How can a helical protein grip the face of a beta sheet, where oily side chains lie among polar and charged ones? Covering nonpolar surface is generally favorable, but a polar group that loses its water needs a new partner. That is the problem posed by our target, a DUF6916 domain-containing protein from Alcanivoracaceae.

Target sequence: MMVTLEQWKNCEGQVFTLEDGSTLTLAEVSVPSMAEGWECFSLLFAGNQQREQGTVAMRHDAAGELTVFLVPLGPLGSNDGTCYFEAVFNRQVANS

Starting minibinder, 85 residues: SLNNAEMKAYKKIVKKLADLVSKAMRENLTDQKTKDKLKKLMIEALENSPKRKSRRTKELLRLVENVKDKDVLQMAQHVLSRVLN

Computed backbone of the complex, before any changes:
């Protein structure tokens, strides 16, 4: 299922449930950038446990069921046990 | 920081990575030669990045070095987003 940038922005701050019952909060949707004919945006997820790099299945009432490739970023300077993960989406823009 | 020659070389690497990612996505390329080339380009881009000394870039390099074959294209898209931004 494709989820658009607008749909992701509407989910900022909301909780996604993973298949193991754990949760990730969508902490930030980046401003899209353009370079070399590509439009790119990223998602920052926050959770309370470490996870290895990989694809996870998650669901959310508004976004439905989806899969996301997560790259772990660690605590990013936080001291409250938060672990951050990043997902990116790239698409080529026609006639670039 | 990078001087003009270094920046030009870096942007050339990023373009090569972008082109290969685009081709691999468009043509559903899953052969080992493509995966090896993607991994090489990811490493080169990160090592020549203006942010190459940052902890985040060094961590990405480690993650690329250990990426599973099945995840290479997805990791390449991730790296591409980071170096284009």
């Amino acid at each position: 299922m494709m989820v658009t940038l607008e749909q992701w922005k509407n989910c900022e701050g909301q909780v996604f449930t993973l298949e193991d019952g754990s949760t990730l909060t969508l902490a930030e949707v980046s401003v899209p950038s353009m370079a070399e004919g590509w439009e790119c945006f990223s998602l920052l997820f926050a959770g309370n446990q470490q996870r290895e790099q990989g694809t996870v299945a998650m669901r959310h009432d508004a976004a439905g069921e989806l899969t996301v490739f997560l790259v772990p970023l660690g605590p990013l300077g936080s001291n409250d046990g938060t672990c951050y993960f990043e997902a990116v989406f790239n698409r080529q823009v026609a006639n670039s | 920081s990078l001087n003009n020659a270094e920046m030009k070389a870096y942007k050339k690497i990023v373009k090569k990575l972008a082109d290969l990612v685009s081709k691999a996505m468009r043509e559903n390329l899953t052969d080992q030669k493509t995966k090896d080339k993607l991994k090489k380009l990811m490493i080169e881009a990160l090592e020549n990045s203006p942010k190459r000394k940052s902890r985040r870039t060094k961590e990405l390099l480690r993650l690329v070095e250990n990426v599973k074959d099945k995840d290479v294209l997805q990791m390449a898209q991730h790296v591409l987003s980071r170096v284009l931004n």

All structures and changes in binding here come from computation, with nothing measured at the bench. Each candidate is made from, and compared with, the best design so far, which we call the template.

## Position 84

True or false: phenylalanine in place of the binder's Leu84 changes binding very little?

Result: True, as predicted by the computation. In helix 4, leucine rests against the target's Ala35, Glu36 and Trp38. The larger ring keeps those neighbors and adds target Cys40, but the extra contact brings no evident benefit. Leucine stays.

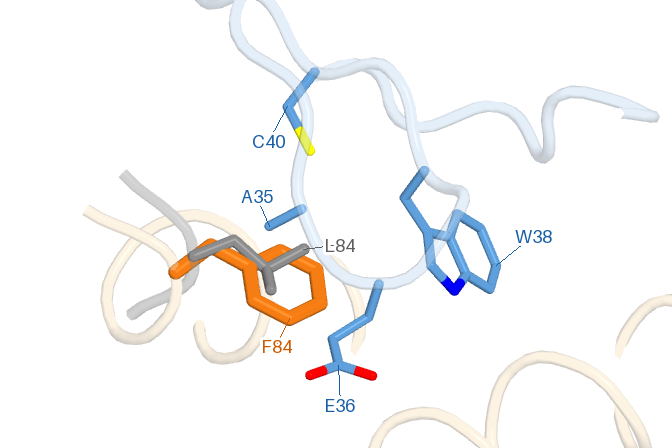
Phenylalanine (orange) in place of Leu84 (gray), with target Ala35, Glu36, Trp38 and Cys40 (blue). Each close-up shows one of several predicted models, with close polar atoms joined by dashes; the description keeps to bonds found in a majority of the models.

## Position 78

How does tyrosine in place of the binder's His78 alter recognition of the target?

Result: Predicted recognition improves greatly. Both rings, projecting from helix 4, lie against the target's Val71, Glu86 and Val88 and hydrogen-bond to Glu86. Since the partners are unchanged, we can only infer a better fit: tyrosine may cover the valines more fully while its hydroxyl reaches the carboxylate. The gain comes although binder Leu80 and Leu84 lose touch with target Trp38. This candidate becomes the template.

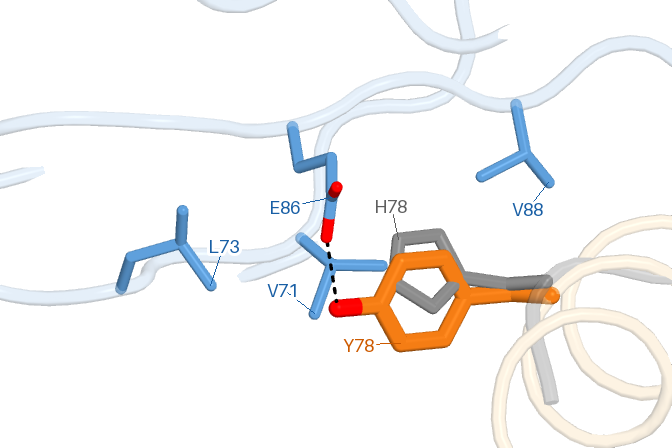
Tyrosine in place of His78, with target Val71, Leu73, Glu86 and Val88.

## Position 67

Does glutamate in place of the binder's Val67 damage binding?

Result: It does; modelled binding suffers. This loop valine only grazes the target's Gln53, whereas glutamate hydrogen-bonds to it. That bond may not repay the cost of drawing a charge partly out of water. We keep valine.

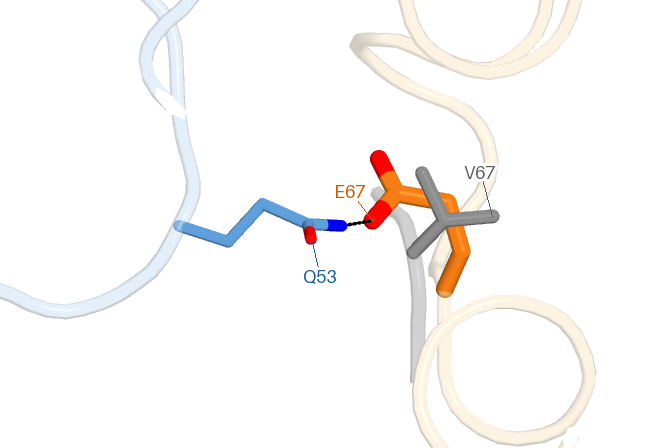
Glutamate in place of Val67, with target Gln53.

## Position 56

True or false: with tyrosine in place of its Arg56, the binder holds less tightly than the template?

Result: True, its predicted grip is weaker. From helix 3, arginine hydrogen-bonds to the backbone of target Pro72. Tyrosine gives that up to lean on target Leu76, apparently a poor trade. Arginine stays.

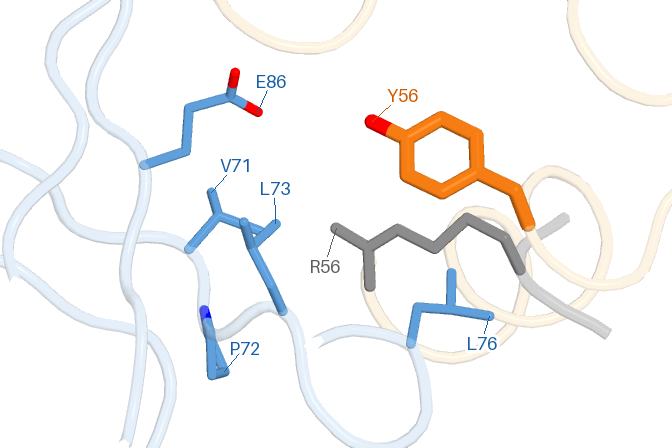
Tyrosine in place of Arg56, with target Pro72, Leu73 and Leu76.

## Positions 56 and 67

How does a binder with tyrosine in place of Arg56 and aspartate in place of Val67 stack up against the template?

Result: Far behind it in computed binding. The bond to target Pro72 disappears, and this time tyrosine finds no lasting partner. Aspartate hydrogen-bonds to target Gln53, which loses its contact with binder Met75. The drop exceeds that for tyrosine alone, suggesting that an acid at 67 is again a burden. Neither mutation is kept.

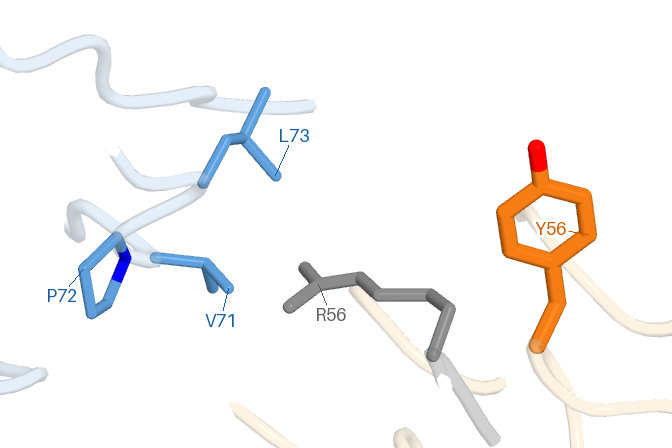
Tyrosine in place of Arg56, with target Val71, Pro72 and Leu73.

## Position 25

True or false: glutamine in place of the binder's Met25 makes little difference to binding?

Result: True, predicted binding is about the same. Either side chain reaches from helix 1 to the target's Trp38, so this contact seems to tolerate a polar residue of similar length. The template is unchanged.

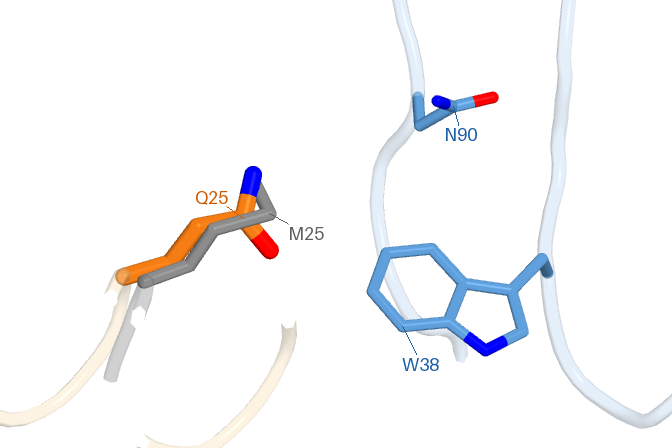
Glutamine in place of Met25, with target Trp38 and Asn90.

## Position 56 again

What does glutamine in place of the binder's Arg56 do to recognition?

Result: Modelled recognition worsens. Glutamine can donate hydrogen bonds, yet it loses the one to the backbone of target Pro72 and settles nowhere else on the target. Arginine's reach and charged tip probably suit that backbone better, and we retain it.

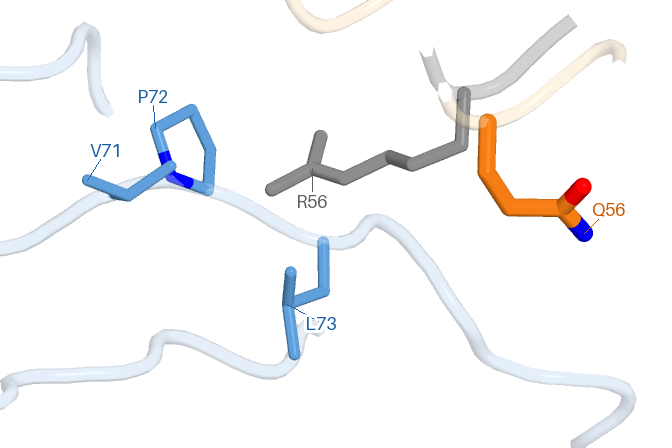
Glutamine in place of Arg56, with target Val71, Pro72 and Leu73.

## Position 78 again

Does methionine in place of the binder's Tyr78 harm binding?

Result: It does; predicted binding suffers badly. Methionine has neither the ring that covers target Val71 and Val88 nor the hydroxyl for target Glu86. That is a plausible reason, but this candidate cannot be placed reliably on the target, so its contacts are uncertain. Tyrosine stays.

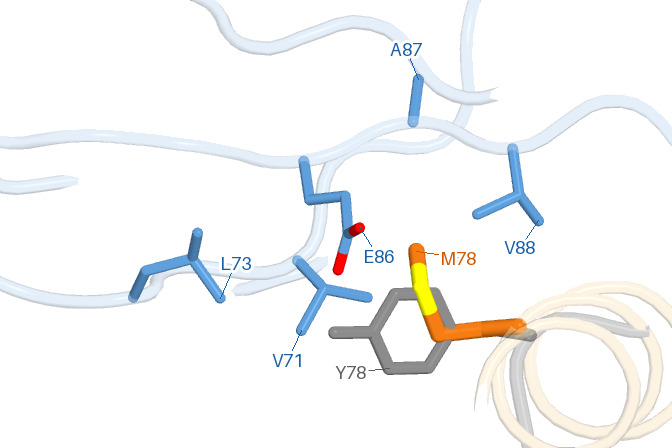
Methionine in place of Tyr78, with target Val71, Glu86 and Val88.

## Position 85

True or false: glutamine in place of the binder's Asn85 loosens binding?

Result: False; binding is predicted to tighten. This is the binder's last residue, just beyond helix 4, and neither amide keeps up any contact with the target. The contacts do not explain the gain, but Gln85 joins the template.

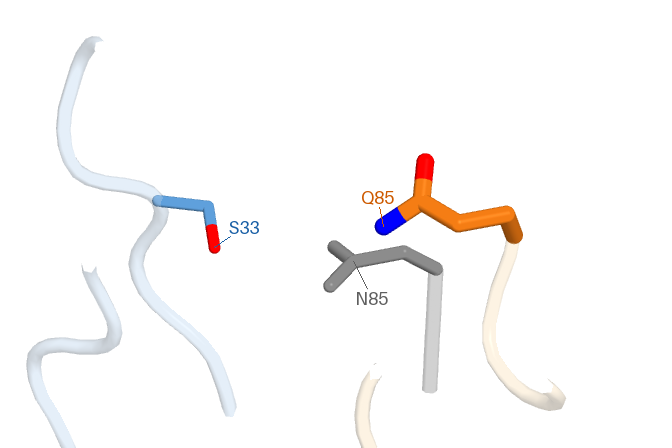
Glutamine in place of Asn85, with target Ser33.

## Positions 81 and 82

Where does a binder with tyrosine in place of Ser81 and lysine in place of Arg82 stand against the template?

Result: Ahead of it in predicted binding. Both positions lie in helix 4. Serine touches only target Val88, while tyrosine also spreads over the target's Pro32, Cys40, Phe41 and Ser42, hydrogen-bonding to the last. Lysine preserves arginine's salt bridge to target Glu86. It is tempting to credit the ring, but the mutations arrive together and we cannot separate them. Both are carried forward.

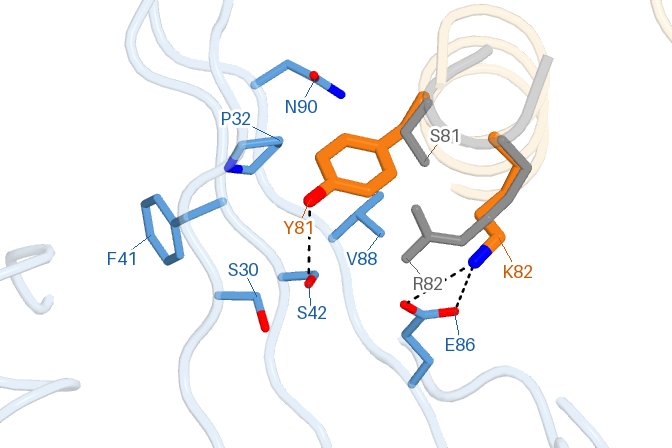
Tyrosine in place of Ser81 and lysine in place of Arg82, with target Pro32, Phe41, Ser42, Glu86 and Val88.

## Positions 71 and 78

True or false: alanine in place of the binder's Asp71, with isoleucine in place of its Tyr78, changes binding very little?

Result: False; computed binding deteriorates sharply. In helix 4, alanine keeps aspartate's contact with target Phe69 but loses its hydrogen bond to target Thr55. Isoleucine meets the target's Phe69, Val71 and Val88 but offers Glu86 nothing. Oily contact seems a poor substitute for these polar bonds, though we cannot divide the blame. Both mutations are dropped.

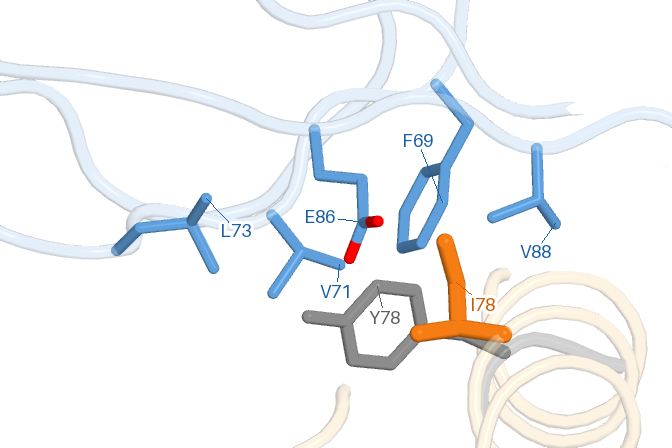
Isoleucine in place of Tyr78, with target Phe69, Val71, Glu86 and Val88.

## Position 75

How does tyrosine in place of the binder's Met75 affect recognition?

Result: Predicted recognition becomes much worse. Either residue in this helix 4 position touches the target's Gln53 and Phe69. With tyrosine, however, binder Leu63 loses its backbone hydrogen bond to target Gln53, and binder Met25 leaves target Trp38. Perhaps the rigid ring shifts the binder where flexible methionine molds itself to the surface. Methionine stays.

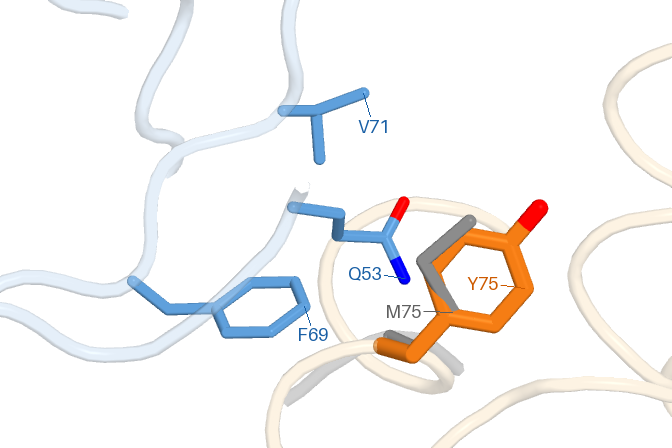
Tyrosine in place of Met75, with target Gln53, Phe69 and Val71.

## Position 71

Does asparagine in place of the binder's Asp71 damage binding?

Result: It does; modelled binding falls steeply. Asparagine is nearly the same shape and still touches target Phe69, but the hydrogen bond to target Thr55 vanishes, as does binder Met25's contact with target Trp38. A charged carboxylate is probably the better acceptor here. We keep aspartate.

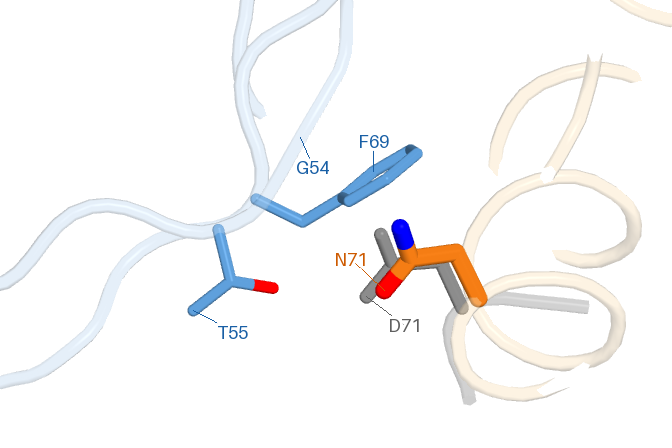
Asparagine in place of Asp71, with target Gly54, Thr55 and Phe69.

## Positions 28 and 81

True or false: a binder with glycine in place of Asn28 and serine in place of Tyr81 binds less tightly than the template?

Result: False; predicted binding is roughly equal. Loop position 28 has no persistent target partner either way, and position 81 shrinks back to touching only target Val88. Meanwhile, binder Ser22 engages the target's Trp38 and Gln92, and binder Gln77 gains a backbone hydrogen bond to target Asn90. These may compensate, or the ring may matter less than its broad footprint suggests. The template stands.

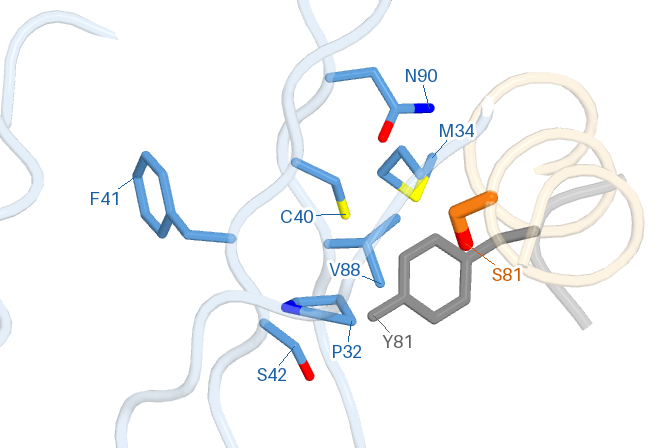
Serine in place of Tyr81, with target Pro32, Cys40, Phe41, Ser42 and Val88.

## Positions 22 and 75

How does a binder with methionine in place of Ser22 and alanine in place of Met75 compare with the template?

Result: Behind it in computed binding. In helix 1, methionine settles against target Trp38, which serine only brushes. Alanine keeps target Phe69 but no longer reaches Gln53, and binder Arg56 loses its bond to target Pro72. An underfilled position 75 may be responsible, although neither mutation is tested alone. Neither is kept.

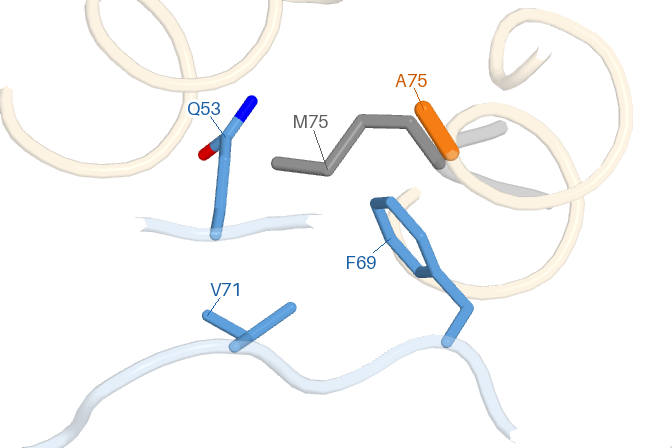
Alanine in place of Met75, with target Gln53, Phe69 and Val71.

## Position 22

True or false: alanine in place of the binder's Ser22 hardly changes binding?

Result: True, modelled binding stays about level. Both small side chains merely skim target Trp38, suggesting that the hydroxyl contributes little in this template. Serine remains.

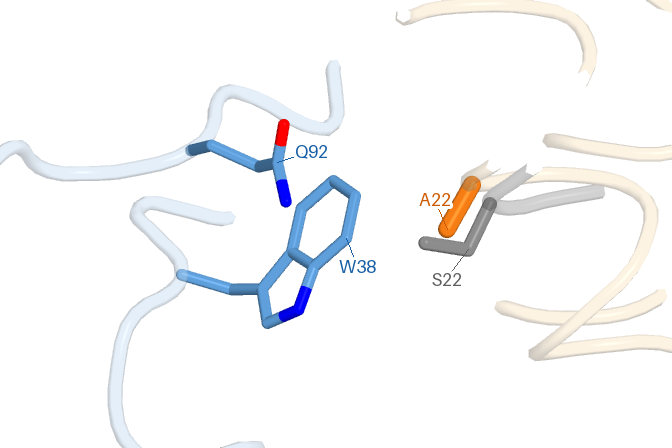
Alanine in place of Ser22, with target Trp38 and Gln92.

## Position 22 again

How does threonine in place of the binder's Ser22 alter recognition?

Result: Predicted recognition is essentially unchanged. With its extra methyl group, threonine makes fuller contact with target Trp38, but that appears to be worth little. We stay with serine.

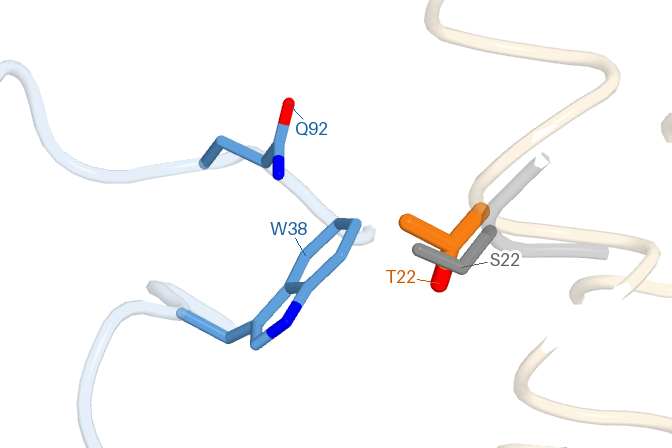
Threonine in place of Ser22, with target Trp38 and Gln92.

## Position 78 revisited

Does alanine in place of the binder's Tyr78 hurt binding?

Result: It does; the predicted loss is large. Alanine scarcely reaches the target's Val71 and Val88 and loses the hydrogen bond to Glu86. Binder Lys82 also loses its salt bridge to that glutamate, so tyrosine may both fill space and steady its neighbor's partner. Tyrosine stays.

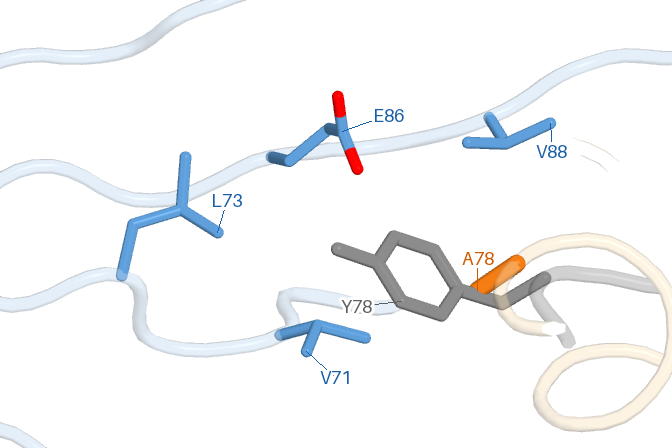
Alanine in place of Tyr78, with target Val71, Leu73, Glu86 and Val88.

## What does this target want?

The best design overall carries Tyr78, Tyr81, Lys82 and Gln85. It is predicted to bind far better than the starting design, and its interface is modelled with confidence.

Final sequence: SLNNAEMKAYKKIVKKLADLVSKAMRENLTDQKTKDKLKKLMIEALENSPKRKSRRTKELLRLVENVKDKDVLQMAQYVLYKVLQ

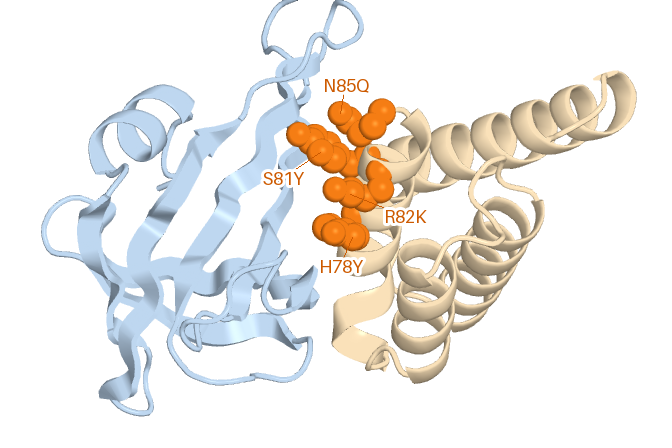
The final complex, with the target pale blue, the binder pale orange and side chains that differ from the start as orange spheres.

The predictions favor an interface carried by the binder's helix 4. At position 78 they favor tyrosine, whose ring covers target Val71 and Val88 while its hydroxyl meets Glu86. They favor aspartate at binder position 71 to bond with target Thr55, and flexible methionine at 75 to fit against target Gln53 and Phe69. From helix 3, the long arginine at 56 is preferred for reaching the backbone of target Pro72.

Binder Tyr81 and Lys82 help as a pair, with lysine maintaining the salt bridge to target Glu86, although a candidate with Ser81 and Gly28 does about as well. Binder Gln85 helps for reasons the contacts leave open. Binder positions 22, 25 and 84, around target Trp38, tolerate the single mutations tried without gaining from them.

The predictions argue against an acid at binder position 67, a neutral amide at 71, a bulky ring at 75, and giving up Arg56 or Tyr78. They also caution us against judging a mutation by its new contacts alone, since an added hydrogen bond can accompany weaker predicted binding and an unchanged set of partners can accompany a large gain.